# Substitutions in a minibinder against a RAD23-like protein

Our target was the UV excision repair protein RAD23-like from Acipenser, possibly a single domain of it: MTSTDTSVVIQVTIRTFDGKSRPMDIDTTDTVFNVTTIMSKQIERKPEDLMMVFDGCILEDEKRIQDCGIRRGSQVNLIQRYKNHKPSSLKRQNSYLMR

We began with this 82-residue helical minibinder: SLKRRLQRNLVFLLYLAEFLMMNPKFEKLGEELNEAIDKFEAMSPEEQEKAFEKIKREAMEKFKREDPEYYEEFLKYRKAQQ

Modelled complex:
Amino acid sequence: MTSTDTSVVIQVTIRTFDGKSRPMDIDTTDTVFNVTTIMSKQIERKPEDLMMVFDGCILEDEKRIQDCGIRRGSQVNLIQRYKNHKPSSLKRQNSYLMR
Amino acid sequence: SLKRRLQRNLVFLLYLAEFLMMNPKFEKLGEELNEAIDKFEAMSPEEQEKAFEKIKREAMEKFKREDPEYYEEFLKYRKAQQ
Repeated sequence: MTSTDTSVVIQVTIRTFDGKSRPMDIDTTDTVFNVTTIMSKQIERKPEDLMMVFDGCILEDEKRIQDCGIRRGSQVNLIQRYKNHKPSSLKRQNSYLMR
Repeated sequence: SLKRRLQRNLVFLLYLAEFLMMNPKFEKLGEELNEAIDKFEAMSPEEQEKAFEKIKREAMEKFKREDPEYYEEFLKYRKAQQ
């Protein structure tokens, strides 16, 4: 089934790992990666350390919001992940700039 | 489906590890669980299906034994994430 290319802005609830929720306006044609990146700046985390979870599933970075089943009023969870298991420090913040 | 169940299992382990890392008393257990999660993700789907319950059980039993009240807070935290 082909997805629509029509841009629509929807409001969703983003729940972060600290238990706080905030509304966010999201363009449905945006990718999960773009939304995650915006959120990473607001919560001062590295985008590579964050994952979006909706309906119990981890969302793929390249999928568009409209292709994830996310709608107005959806709750989306943002969880932090420690991929390399090294203590976080400001000295290591440049790992995602290697590309 | 199998893929969806495996992702929900992974999400559960991630929530548990994050919650453990928020309390200094459990930082070491949380770090050990994150290492187990890394290994879990490298497994095939068949291996993941078999390994999940052991990983979950070992972490949850250590957690509950060490601090039963904080363990109950995790259960409430997990429900709030659903």

The binder's first helix lay across the target's Met51, Val53, Ile58 and Ile79, a hydrophobic patch flanked by Asp55 and Phe17. Its second helix met the target's loop around Tyr82, and its fourth reached the target's Asn77. Every structure and binding effect here was computed, and none was measured.

## Leu14Ile/Glu31Ala/Glu41Asn

This mutant was predicted to weaken binding relative to the start, and yielded no reliable pose. Leu14 had rested on the target's Met51, Ile79 and Arg81, Glu31 had touched its His85, and Glu41 had paired with its Arg81. Altered packing or the lost charge pair could have been responsible.

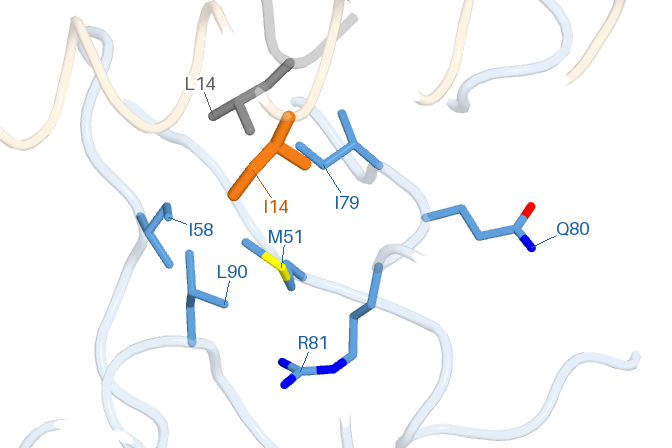
Leu14Ile near the target's Met51, Ile79 and Arg81, with the old side chain gray, the new one orange and target residues blue. The close-ups each come from a single predicted structure, whose polar contacts are dashed; the discussion ignores those that don't recur across predictions.

## Glu18Gln/Gln81Met

Together these were predicted to strengthen binding, and became the running best. Gln18 stayed against the target's Phe17 and Gln80, adding a hydrogen bond to the latter's backbone. Met81 kept its backbone bond to the target's Asn77 and now lay against that residue and Arg15. Removing a charge beside an aromatic ring may have helped, as may methionine's flexible, nonpolar chain.

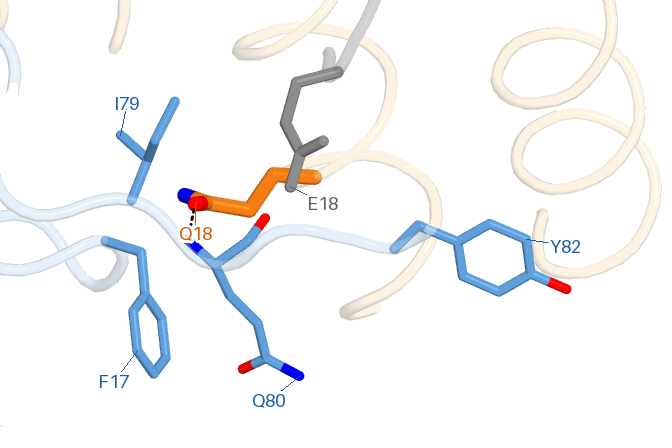
Glu18Gln beside the target's Phe17 and Gln80.

## Tyr15Trp/Glu31Ile/Glu41Gln

Here the prediction was weaker binding. Trp15 still covered the target's Ile79 but lost tyrosine's hydrogen bond to its Asn77. Gln41 traded a salt bridge with the target's Lys83 for a hydrogen bond to its Arg81, while Ile31 merely grazed its His85. Either polar loss might have mattered.

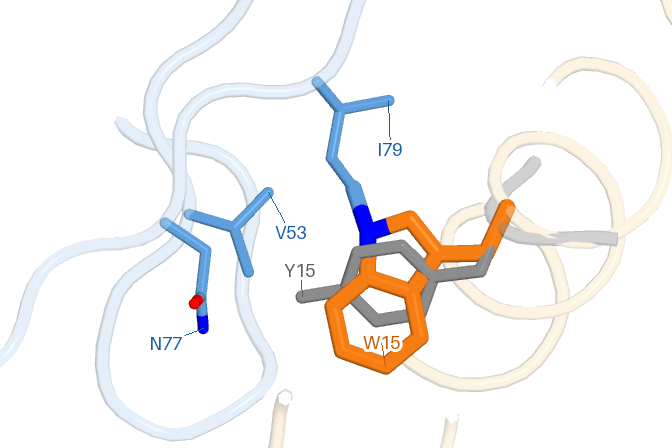
Tyr15Trp near the target's Asn77 and Ile79.

## Gln18Glu/Met22Trp/Asp38Trp

This combination was predicted to weaken binding. Glu18 packed less against the target's Gln80 yet retained the backbone bond, so that bond did not require glutamine. Trp22 kept the target's Phe17 but lost its Asp18, and Trp38 reached its His85 as well as Lys83.

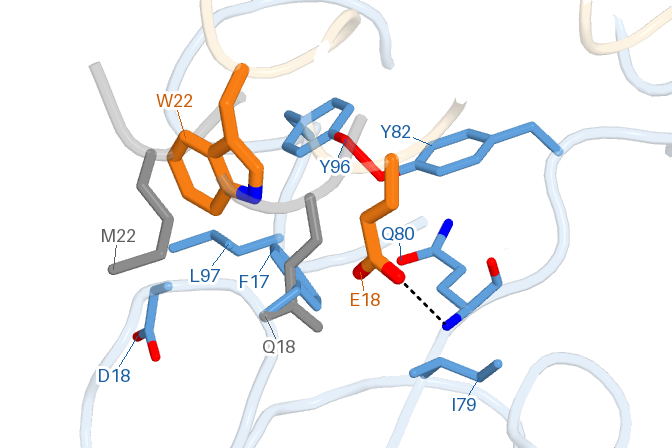
Gln18Glu and Met22Trp near the target's Phe17, Asp18 and Gln80.

## Glu61Asp/Lys76Ala

Predicted binding was essentially unchanged, and the running best stood. Neither position, in the third and fourth helices respectively, held a lasting target contact before or after.

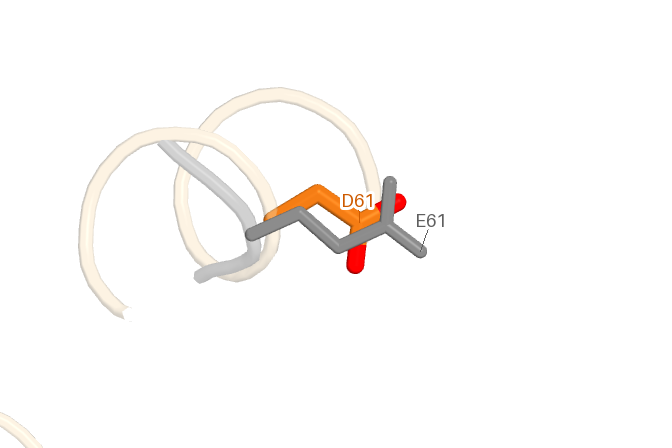
Glu61Asp, with no target residue close enough to draw.

## Val11Lys/Lys28Arg

This pair was predicted to weaken binding greatly, leaving no dependable pose. Val11 had sat against the target's Ile58, whereas Lys28 had no steady partner. The likelier culprit was therefore the long, charged lysine placed on a hydrophobic patch.

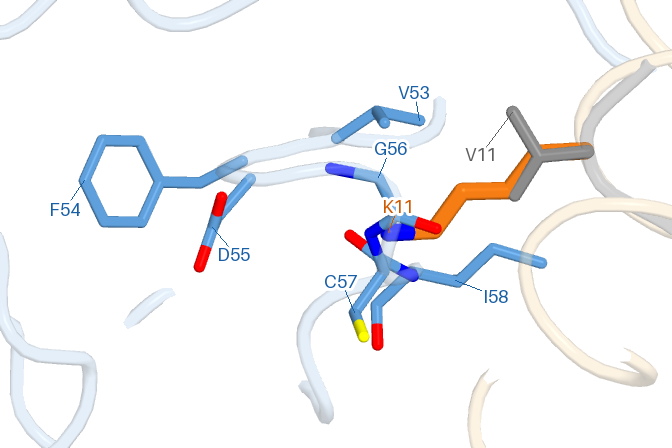
Val11Lys, laid onto the earlier pose, near the target's Val53 and Ile58.

## Ala17Leu/Ala80Ile

These substitutions were predicted to strengthen binding and were carried forward. Leu17 reached the target's Tyr82, which alanine had not. Ile80 leaned on the target's Arg15, keeping a backbone bond there while losing one to its Gln75. The binder's Tyr77 also gained a bond to the target's Phe17 backbone. The larger side chains plausibly filled space at the interface's edges.

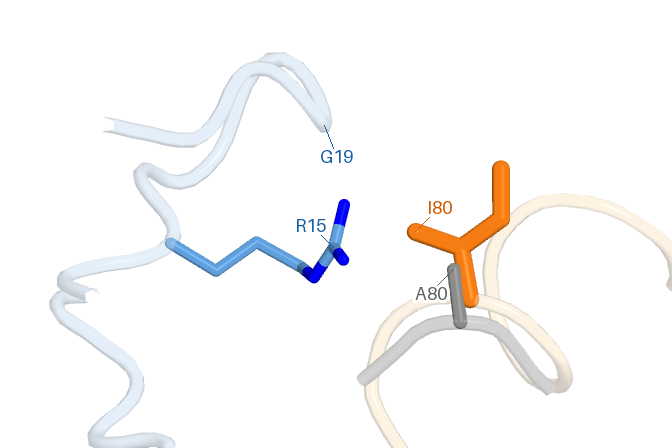
Ala80Ile beside the target's Arg15 and Gly19.

## Tyr15Lys/Gln18Leu

A large loss of binding was predicted, with no trustworthy pose. Tyr15 had covered the target's Ile79 and bonded to its Asn77, and Gln18 had bonded to its Gln80 backbone. Lysine lacks the ring, and leucine's side chain cannot hydrogen-bond.

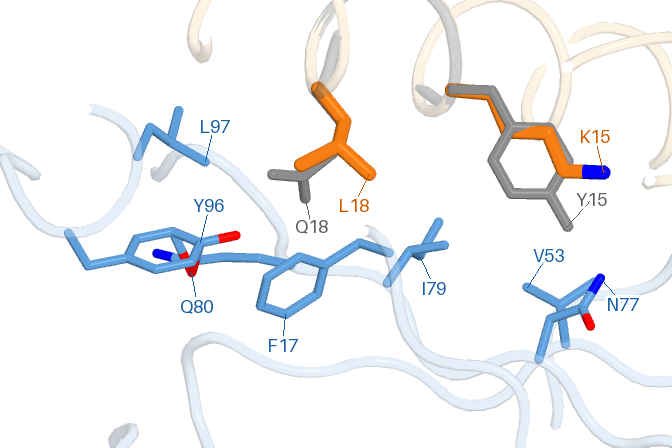
Tyr15Lys and Gln18Leu, laid onto the earlier pose, near the target's Phe17, Asn77, Ile79 and Gln80.

## Gln7Phe/Val11Asn/Met22Phe

This mutant was predicted to weaken binding sharply, and its pose was unresolved. Gln7 had bonded to the target's Ile58 backbone, Val11 had nestled against its Val53 and Ile58, and Met22 had only brushed its Phe17. Polar asparagine probably suited that patch poorly, though its effect was not isolated.

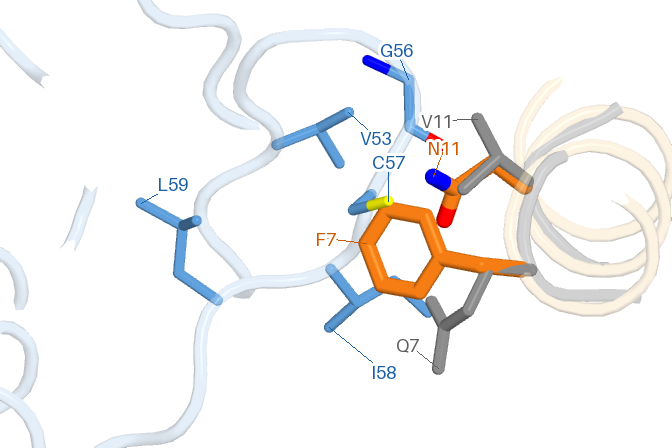
Gln7Phe and Val11Asn, laid onto the earlier pose, near the target's Val53, Cys57 and Ile58.

## Met22His/Pro24Trp/Tyr77Leu

The three were predicted to weaken binding. Tyr77 had rested on the target's Phe17 and bonded to its backbone; leucine, with neither ring nor hydroxyl, only skimmed that loop. His22 and Trp24 made glancing contact with the target's Met98, apparently too little to compensate.

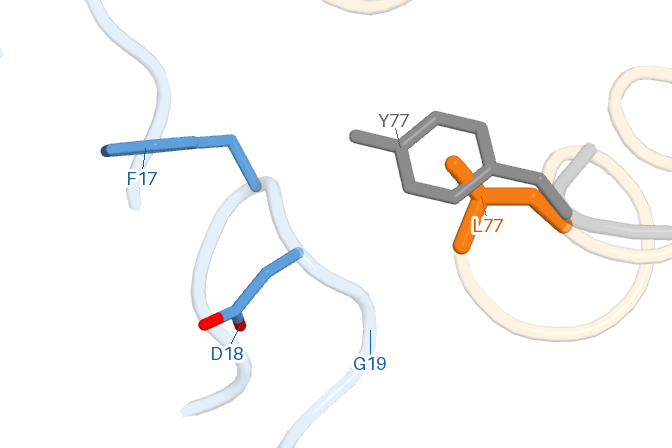
Tyr77Leu near the target's Phe17, Asp18 and Gly19.

## Arg4His/Met22Trp

Binding was predicted to weaken. His4 still touched the target's Cys57 but lost arginine's salt bridge and backbone bond to its Asp55. Trp22 gained packing against the target's Phe17 and Leu97, so the shorter, mostly neutral histidine seemed the more likely cause.

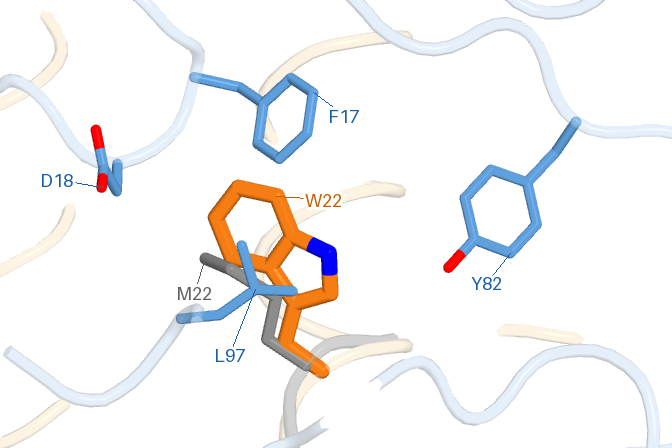
Met22Trp near the target's Phe17 and Leu97, with the old binder laid onto the new pose.

## Arg65Lys/Leu75Phe/Arg78Met

This trio was predicted to strengthen binding and became the running best. None of these positions in the third and fourth helices steadily touched the target, before or after. The binder's Ile80 gained contact with the target's Gly19, but direct contacts offered little explanation.

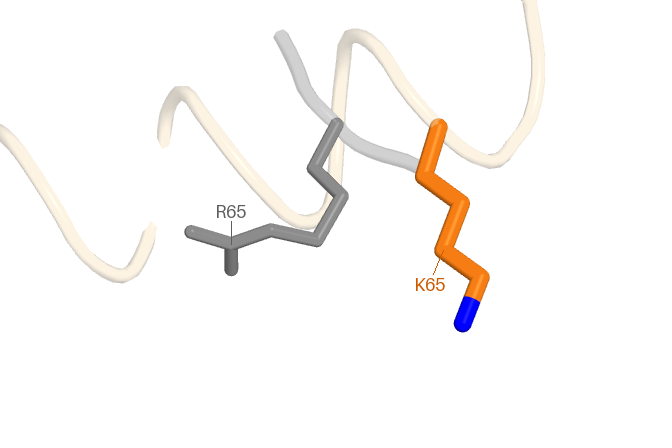
Arg65Lys, with no target residue close enough to draw.

## Tyr15Met/Glu35Ser

These were predicted to weaken binding markedly. Met15 remained on the target's Ile79 but lost the hydrogen bond to its Asn77, while position 35 had no steady partner either way. Hydrophobic contact alone appeared insufficient to replace tyrosine.

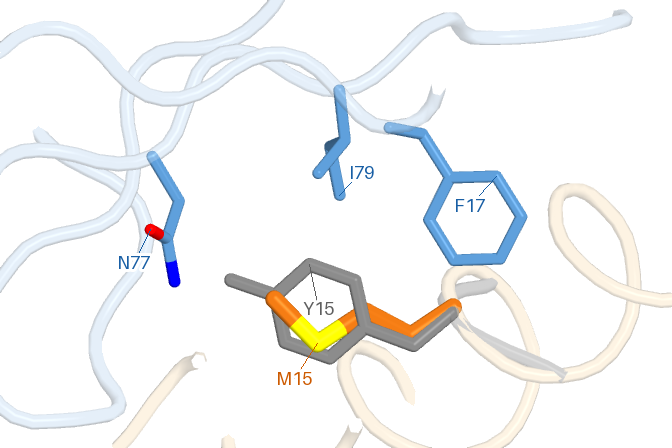
Tyr15Met near the target's Asn77 and Ile79, with the old binder laid onto the new pose.

## Lys56Ala/Asp67Asn/Tyr71Asp

Stronger binding was predicted, and all three substitutions were kept. They lay in the third helix, the following loop and the fourth helix, without lasting target contacts. The binder's Tyr15 gained packing against the target's Asn77, while its Ile80 lost a bond to the target's Arg15 and contact with Gly19. These mixed changes left the gain unexplained.

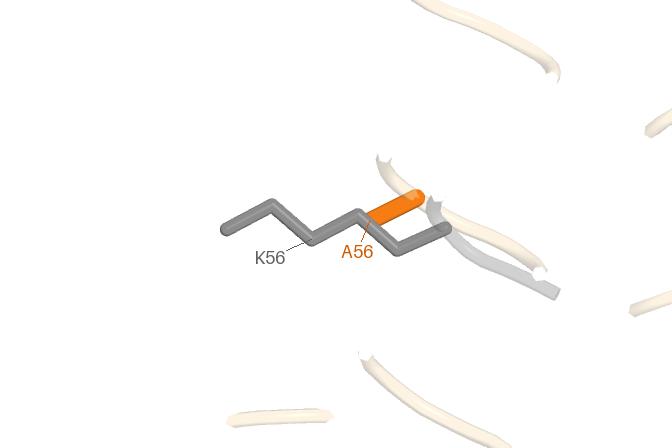
Lys56Ala, with no target residue close enough to draw.

## Val11Tyr/Met22Ile

This mutant was predicted to weaken binding severely. Tyr11 extended beyond the target's Val53 to its Gly56, Cys57 and Ile58, bonding to their backbones, while Ile22 loosened contact with its Asp18. But the binder shifted, and its Tyr15 lost packing against the target's Asn77. The large ring may have made its contacts by displacing the helix.

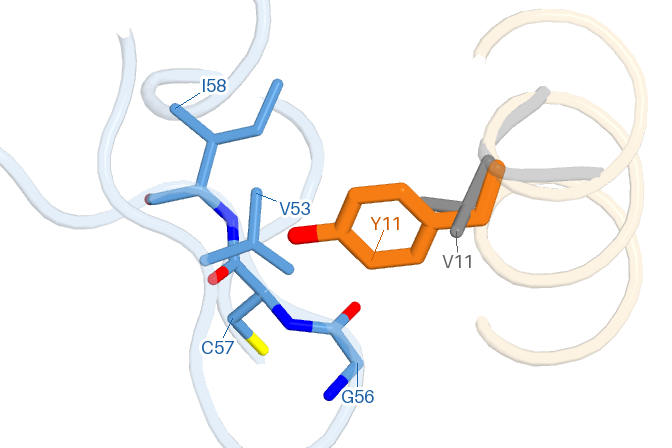
Val11Tyr near the target's Val53, Gly56, Cys57 and Ile58, with the old binder laid onto the new pose.

## Arg4Lys/Leu17Glu

The pair was predicted to weaken binding. Though positively charged, Lys4 did not sustain the salt bridge to the target's Asp55, perhaps lacking arginine's reach and forked tip. Glu17 still met the target's Tyr82, but placed a charge against the ring.

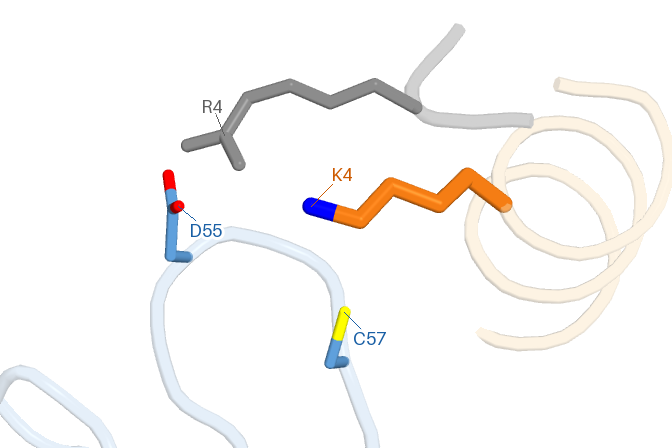
Arg4Lys near the target's Asp55 and Cys57.

## Asn34Gln/Ile80Val

Although chemically conservative, these were predicted to weaken binding substantially. Asn34 had lain against the target's Tyr82 and bonded to its backbone; the longer glutamine hardly touched it. Val80 stayed against the target's Arg15 and gained backbone bonds to it and Gln75, which pointed suspicion toward position 34.

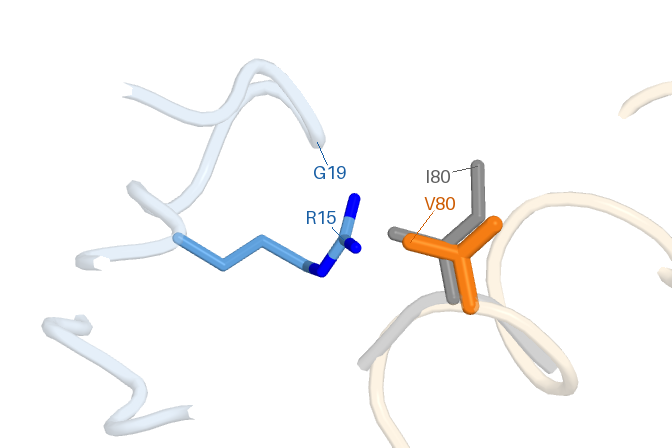
Ile80Val near the target's Arg15 and Gly19, with the old binder laid onto the new pose.

## Gln7Trp/Asp38Glu

This mutant was predicted to weaken binding. Trp7 touched the target's Cys57 and Ile58 as glutamine had, and Glu38 turned a faint contact with its Asn84 into a hydrogen bond. The contacts did not account for the loss.

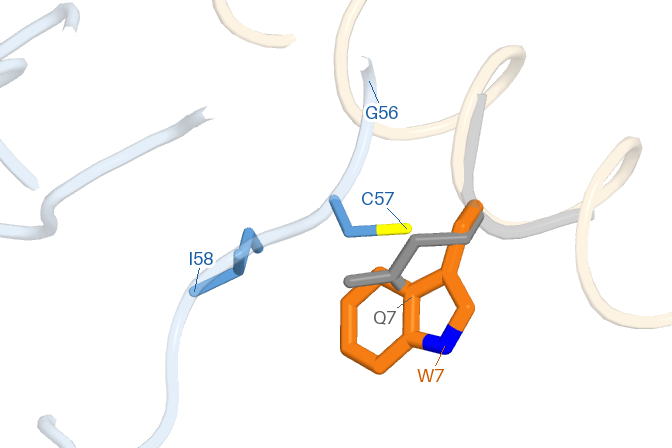
Gln7Trp beside the target's Gly56, Cys57 and Ile58.

## The resulting design

The best design combined Glu18Gln/Gln81Met, Ala17Leu/Ala80Ile, Arg65Lys/Leu75Phe/Arg78Met and Lys56Ala/Asp67Asn/Tyr71Asp. It had a confidently modelled interface and was predicted to bind far more strongly than the start.

Its sequence was: SLKRRLQRNLVFLLYLLQFLMMNPKFEKLGEELNEAIDKFEAMSPEEQEKAFEKIAREAMEKFKKENPEYDEEFFKYMKIMQ

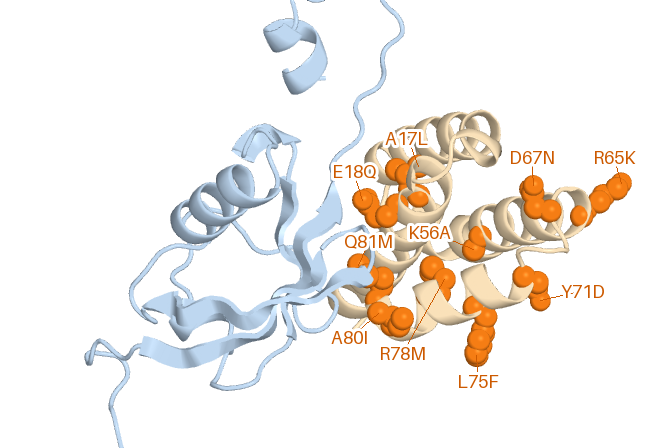
The final complex, with the target pale blue, the binder pale orange and side chains differing from the start as orange spheres.

## What this target wants from a binder

Because substitutions came in groups, preferences at single positions remained inferences. The predictions favored a hydrophobic first-helix face, with Leu10, a compact Val11 and Leu14 covering the target's Val53, Ile58 and Ile79.

Around that core, they favored well-fitted polar partners: Arg4 for the target's Asp55, Tyr15 for its Asn77, Gln18 for its Gln80 backbone, Asn34 for its Tyr82 backbone and Tyr77 for its Phe17 backbone. At the edges they favored nonpolar bulk, with Leu17 on the target's Tyr82, and Ile80 and Met81 on its Arg15.

They disfavored mutants with charged, polar or bulky residues at binder position 11, replacements for Tyr15, or aromatic residues at position 7. Extra contacts alone did not ensure stronger predicted binding.